# Designing a minibinder for a helical face of Thalassospira DinB

This site on the damage-inducible protein DinB from Thalassospira posed a mixed chemical problem. Its aromatic and methionine side chains lay among charged ones, so a binder had to cover nonpolar surface while accommodating the charges beside it. All structures and outcomes here are a structural model's predictions, plausible but untested.

Target sequence: MPGTSFFHQARNNAWSNHRLYGVCQKLTDDERNTKRTAFSSSILETLNHILTNDWYYLDALVGGGRGRDCLANEMPFTAIDKLAAAQRDTDMRLMAFCEQLNDKDAIRSVELIREEGSKTFETVADILSHLFVYQTHQRGQVHALLAVTGQAPPPLDDYHLEYDAPMPRIDFAALGRKGA

Starting binder, 94 residues: DEELLYMMIEIAVSHLINNPNMTDEQVEEEVEFYWMFLADEFGLSEEDEEEVLDKFIEIFLKFKEERENLDDEEIEEKLEEIFEEIVDLIEEKQ

Predicted complex (target, then binder):
Amino acid sequence: MPGTSFFHQARNNAWSNHRLYGVCQKLTDDERNTKRTAFSSSILETLNHILTNDWYYLDALVGGGRGRDCLANEMPFTAIDKLAAAQRDTDMRLMAFCEQLNDKDAIRSVELIREEGSKTFETVADILSHLFVYQTHQRGQVHALLAVTGQAPPPLDDYHLEYDAPMPRIDFAALGRKGA
Amino acid sequence: DEELLYMMIEIAVSHLINNPNMTDEQVEEEVEFYWMFLADEFGLSEEDEEEVLDKFIEIFLKFKEERENLDDEEIEEKLEEIFEEIVDLIEEKQ
């Protein structure tokens, strides 16, 4: 079922962002704001770009009517903890949308307002597929930027593979919980 | 913080309704995922986090058994009850 697959991807997206922000919150302000060149993005800029892009697509999916206003401020948050909270809220809203998604909704045509003001139409399924690919690409750029800081990038294992599924249970056992 | 908890409970309730064939083990895994994602927000000790998780699991396994007999209004009421019960427990531990 398409909705089940997108919900699983939304869960994995939320977890991937959670782990990435856990590392980024340990950085200094200088590390988060460092650019390799005058024309490159910092970690903080890249994280804000992920968030605003998510807002744009999610707003369109839910018929919020904001359109490109979602993208108007390229840096809505300069404090990492506030940015992390905003991303968590957005990831939760994306999970909720995908959990309610049925086959008819997946092929529904959605209007997107483009930079020049023109309108294009895309299916819900294509928007979600694009969003998850884009998210993964942008997180990969943050991983590369982390490589020159004092913090190791988090693993990007996801819950799509049975082999990787034990990771939450391993983390939970570290909290002192005895085996089931 | 409570807004995120409510949203997570809402997602979990909806998911159990949409997936009637989930086993007890699958329900436990879903609840563990949601709690692990949120637990740090509440500043609880490891022992208290485990206690809240055990309560979450208990509540959702009970909901799994009850859901077939609930209409939409009753499901909404159950959602509110689950939320209030978990918030009360968290506040008790803070």

The binder initially laid helix 1 along target F7, M92, A96 and E99, and helix 2 against target R11, W15, H18 and R88. Each candidate was compared with the parent sequence, the best design up to that point. Replacements always refer to the binder.

## 1. H15R and N18K

In helix 1, binder H15 lay against target F7 and E99, and both H15 and N18 hydrogen-bonded to E99. Replacing them together was expected to enhance affinity, and the candidate became the parent sequence.

K18 formed a salt bridge with target E99 and hydrogen-bonded to its backbone. R15 still covered F7 and E99, despite nearing the like charge of target R11. The pose shifted, adding salt bridges from binder E3 to target R93 and binder E25 to target R169. Positive charge around E99 probably helped, though neither replacement was tested alone.

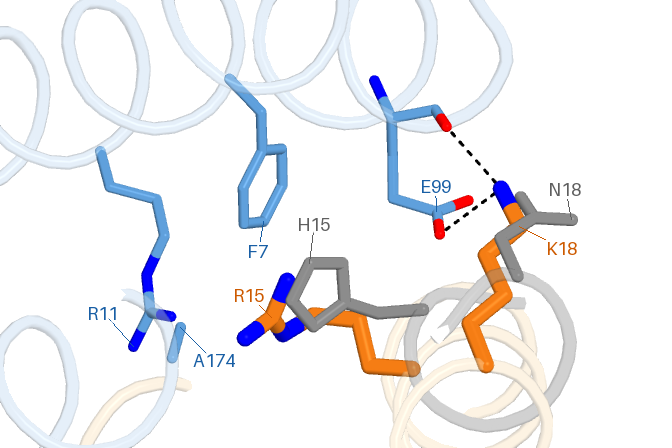
H15R and N18K near target F7, R11 and E99, with old side chains gray, new ones orange and target residues blue. Throughout, dashed lines are the polar contacts of just the one model drawn; the discussion ignores those that don't recur across predictions.

## 2. M36H and L38E

In helix 2, binder M36 rested on target W15 and H18, while L38 had no lasting target contact. Predicted binding was weaker, and both replacements were dropped.

H36 lay instead against target F172 and R177, and E38 met target M92. Withdrawing methionine from the aromatic rings or putting carboxylate beside nonpolar surface could each have been costly.

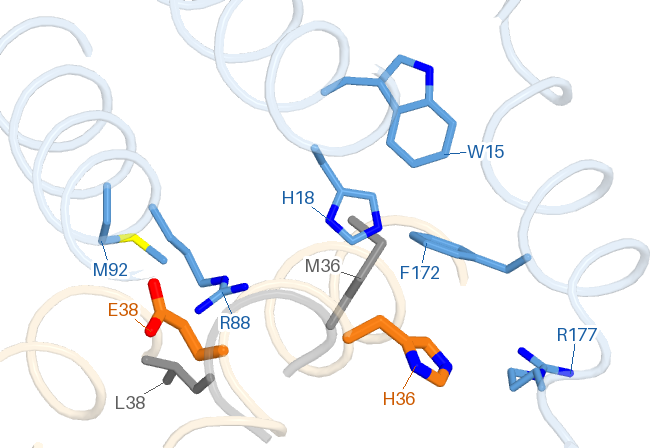
M36H and L38E with target W15, H18, M92, F172 and R177.

## 3. S14A and F33N

Binder S14 hydrogen-bonded to target E99, and F33 nestled against target R11, W15 and M95. The candidate was a far poorer predicted binder and was discarded.

It could not be placed reliably on the target, so its contacts were unknown. Losing the hydroxyl, the large ring or both may have undermined docking.

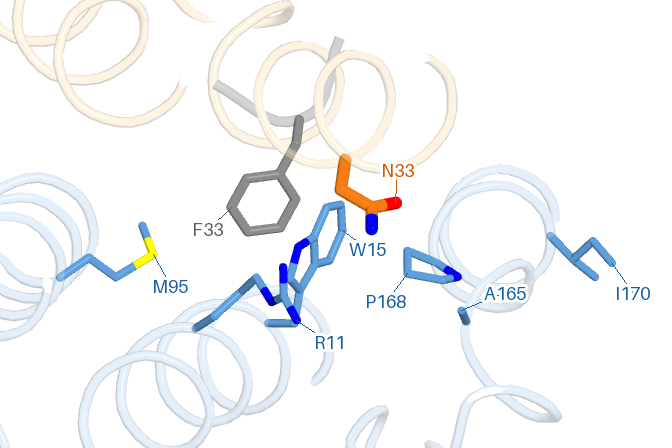
F33N with target R11, W15 and M95.

## 4. W35M

Binder W35, in helix 2, made no persistent contact with the target. Its replacement was predicted to be beneficial and joined the parent sequence.

M35 made none either, but the pose moved. Binder L4 left target D89 for R88 and M92, binder I11 reached target E99, and binder E25 and E29 lost their salt bridges to target R169. The effect was presumably indirect, perhaps because a slimmer side chain let the helices settle differently.

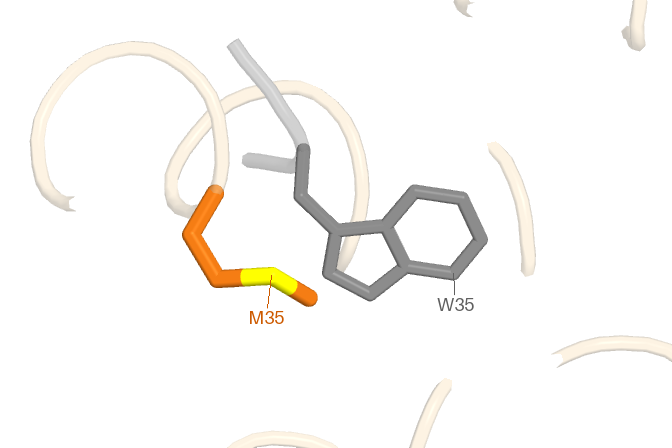
W35M, with no target residue close enough to be drawn.

## 5. A39S

Binder A39, also in helix 2, lacked a stable target contact. Serine was predicted to be neutral and was not adopted.

S39 likewise found no partner, although binder M35 and M36 reached target F172 and P168, respectively. Another small side chain seemed to fit here.

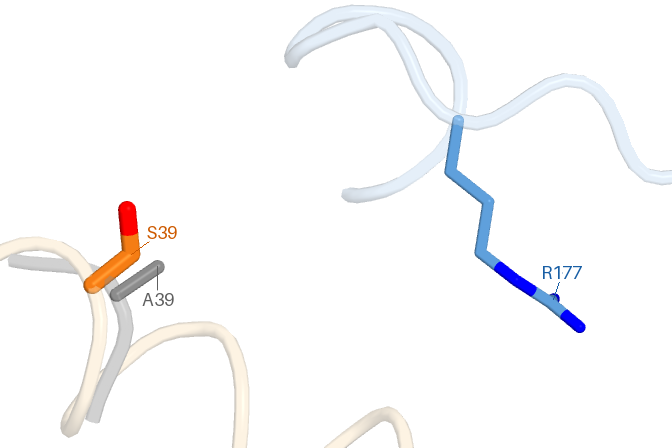
A39S near target R177.

## 6. L4M and F33I

Binder L4 leaned on target R88 and M92, while F33 contacted target R11, W15, M95 and Y159. The pair was expected to reduce affinity sharply and was rejected.

M4 moved to target D89, and I33 retained only target R11. A shorter, branched side chain probably could not span the surface that the ring had covered, although L4M may have contributed.

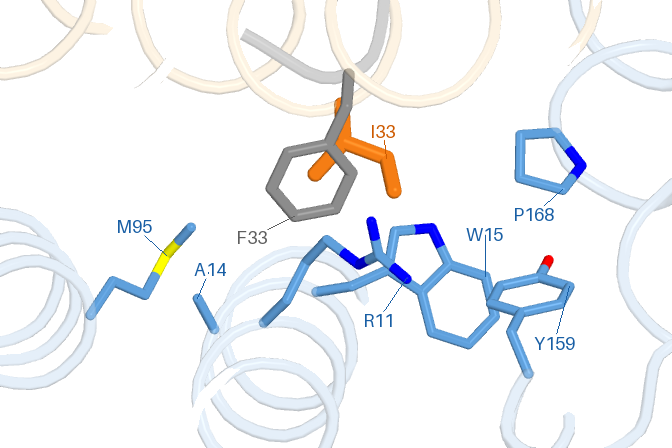
F33I with target R11, W15, M95 and Y159.

## 7. K18L, E41D and E49A

Binder K18 and E41 formed salt bridges with target E99 and R88, respectively, while E49 in helix 3 grazed target R177. Predicted binding was much weaker, so the parent sequence stood.

L18 only skimmed E99, and A49 had no regular contact. D41 kept its bridge, but binder L4 lost R88. Losing lysine's charge and hydrogen bond was a plausible cause, though the three effects could not be separated.

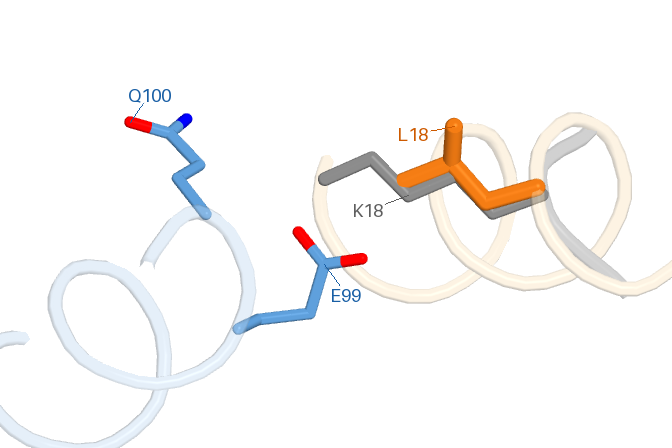
K18L beside target E99 and Q100.

## 8. L4I

Near the start of helix 1, binder L4 touched target R88 and M92. Isoleucine left predicted affinity essentially unchanged, and leucine stayed.

I4 met the same residues, suggesting that either branched isomer could cover methionine and the hydrocarbon stretch of arginine.

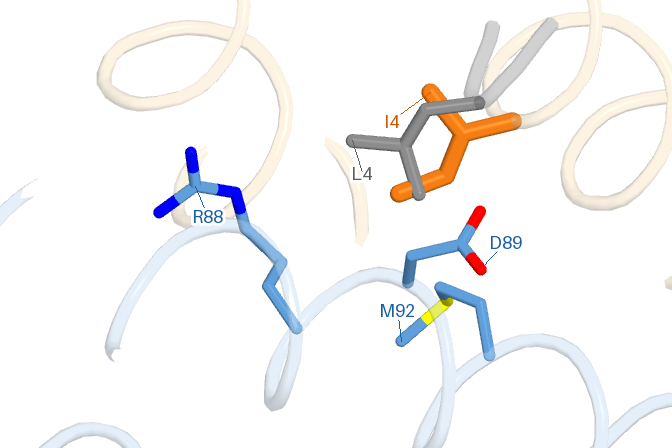
L4I with target R88, D89 and M92.

## 9. F37Y and E41Q

Binder F37 sat among target A14, H18, R88 and M92, and E41 paired with R88. Together the replacements were predicted to be strongly deleterious, and neither was kept.

Y37 hydrogen-bonded to the backbone of target A14 but lost H18. Q41 disengaged, while binder D40 took up a salt bridge with R88. These new polar contacts apparently did not compensate for changing the ring, neutralizing the acid or both.

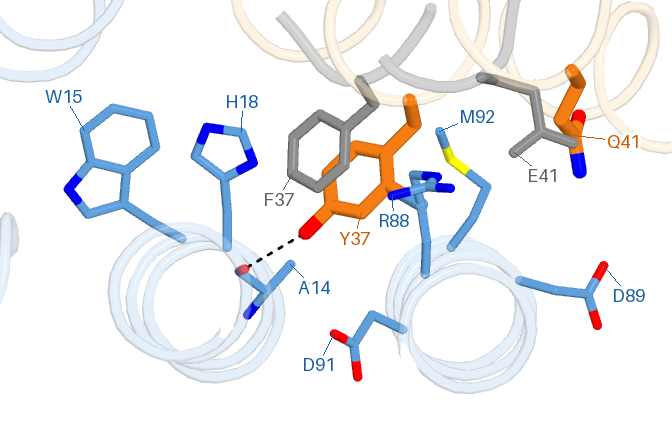
F37Y and E41Q with target A14, H18, R88 and M92.

## 10. E32K

Binder E32, in helix 2, formed a salt bridge with target R169. Reversing its charge gave about the same predicted binding, and the parent sequence was retained.

K32 merely brushed target F172. The lost bridge seemed to be worth little, as is common for exposed ion pairs that compete with water.

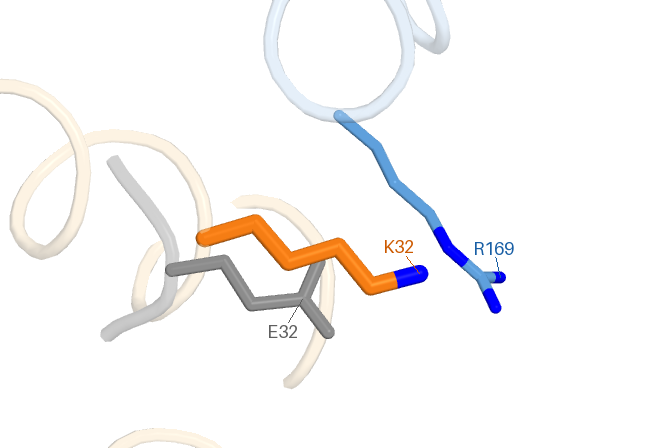
E32K near target R169.

## 11. E3I, Y34N and E46F

Binder E3 paired with target R93. Y34 lightly touched target M92 and M95, and E46 skirted target G176, R177 and G179. This was a much poorer predicted binder and was set aside.

I3 and N34 had no consistent contacts, while F46 lay on target R177. The lost salt bridge may have mattered, as may any support that tyrosine gave the binder's own fold.

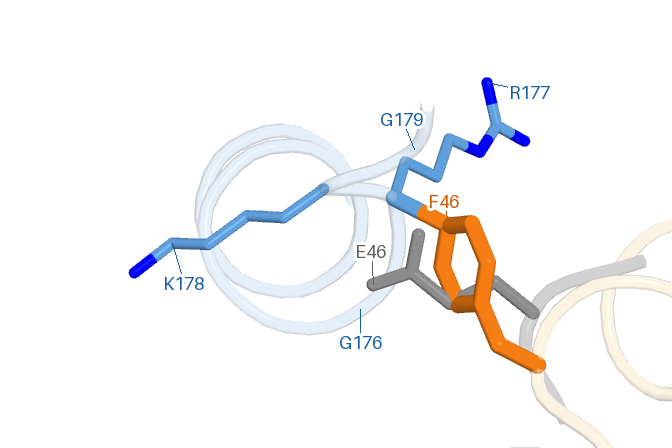
E46F beside target G176, R177, K178 and G179.

## 12. F37Y

Binder F37, which contacted target A14, H18, R88 and M92, was now replaced alone. Tyrosine was expected to reduce affinity greatly, so phenylalanine remained.

Y37 held R88 and M92 but lost A14 and H18, and binder L4 slipped off R88. The hydroxyl was probably awkward to fit into this snug site, even with the hydrogen bond seen in candidate 9. F37Y alone could therefore have accounted for that earlier result.

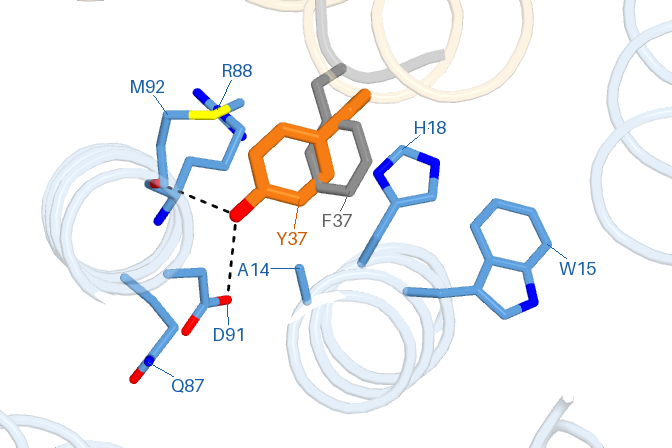
F37Y with target A14, H18, R88 and M92.

## 13. M8A, E32A and E46D

Binder M8 rested on target M92, E32 paired with target R169, and E46 just reached target G176, R177 and G179. Predicted binding was stronger, and all three replacements entered the parent sequence.

A8 still touched M92, A32 grazed target L175, and D46 had no lasting contact. Binder E30 gained a salt bridge with target R11 and D40 settled against target R88, while F37 lost target H18. Smaller side chains may have eased the fit, but no single replacement could be credited. The E30 bridge had also appeared in candidates 6 and 11, so it was no guarantee of improvement.

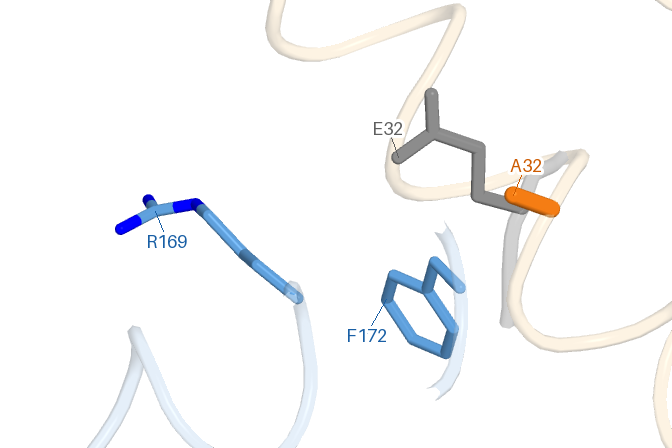
E32A near target R169 and F172.

## 14. E41M

Binder E41, in helix 2, was salt-bridged to target R88. Methionine was predicted to be highly deleterious and was not retained.

M41 scarcely reached R88. Binder D40 bridged to it instead, while binder L4, I11 and K18 lost packing against target R88, M92 and E99, respectively. This isolated replacement suggested that an acid at 41 helped hold the whole interface in register.

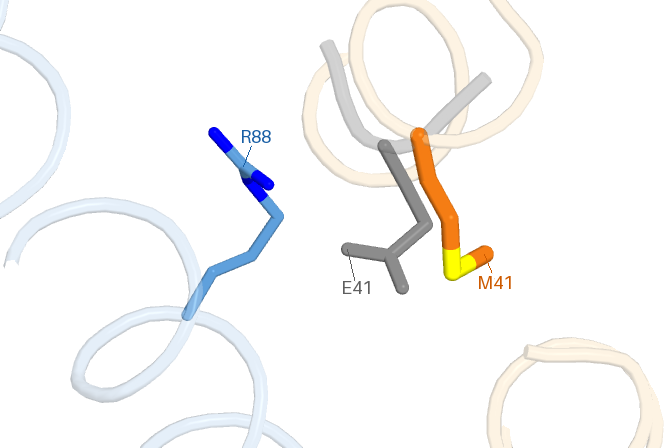
E41M beside target R88.

## 15. A39I

Binder A39 had no enduring target contact. With isoleucine, the candidate was a poorer predicted binder, and alanine stayed.

I39 only brushed target L175, while helix 1 lost the same packing as in candidate 14. Since serine had been tolerated, bulk or branching near the backbone probably disturbed the fit.

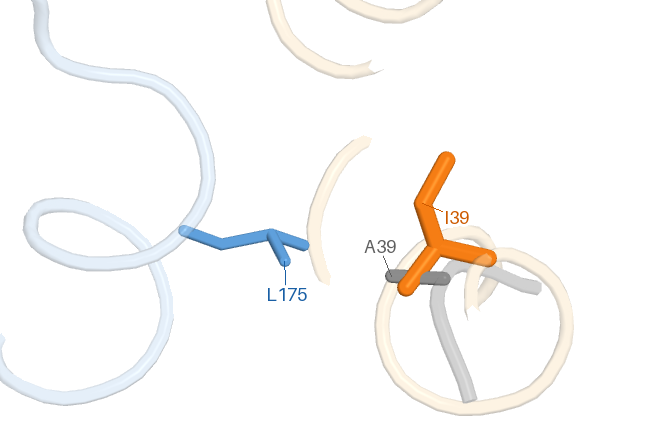
A39I near target L175.

## 16. E29N, E41Q and K62E

Binder E41 paired with target R88, whereas E29 in helix 2 and K62 in helix 3 had no regular partners on the target. The combination was expected to reduce affinity and was rejected.

In a shifted pose, N29 skimmed target P166 and R169, while Q41 and E62 made no stable contacts. Losing the R88 bridge was the likeliest cause, given candidate 14, though the other replacements may have altered the penalty.

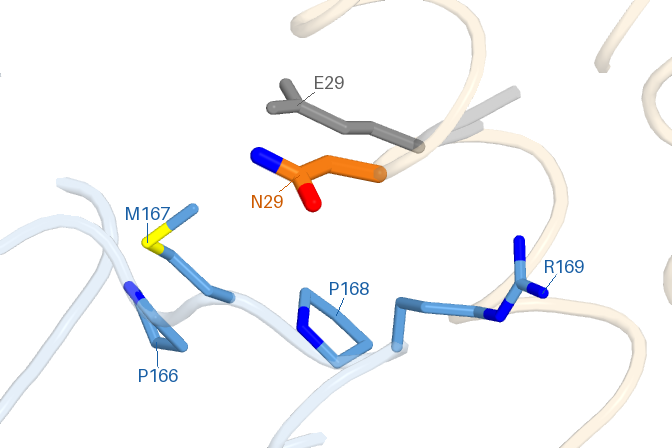
E29N near target P166 and R169.

## What the predictions favored

Candidate 13 was the best overall, carrying M8A, H15R, N18K, E32A, W35M and E46D. It was a far better predicted binder than the start, with a confidently modelled interface.

Final binder: DEELLYMAIEIAVSRLIKNPNMTDEQVEEEVAFYMMFLADEFGLSDEDEEEVLDKFIEIFLKFKEERENLDDEEIEEKLEEIFEEIVDLIEEKQ

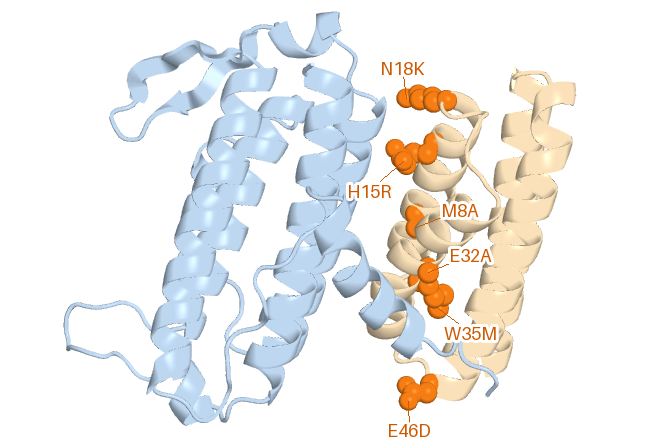
The final complex, with the target pale blue, the binder pale orange and side chains that differ from the start shown as orange spheres.

The predictions favored a nonpolar center bordered by matched charges. Binder F37 covered target A14, R88 and M92, and binder F33 covered target R11, W15, M95 and Y159. Leucine or isoleucine served at binder position 4, with M7, A8 and I11 also gathered around target M92, and M36 on target W15 and H18.

At the edges, the model favored binder E41 opposite target R88, and S14, R15 and K18 around target E99. Binder E3 and E30 paired with target R93 and R11. Support was firmest for F37 and E41, which were replaced singly. Salt bridges to target R169 appeared dispensable, and methionine was preferred to tryptophan at binder position 35.

The clearest things to avoid in the binder were tyrosine at 37, an uncharged side chain at 41 and isoleucine at 39. Shrinking F33, making M36 polar and removing the charge of K18 also looked unfavorable, although each was tried only alongside other replacements.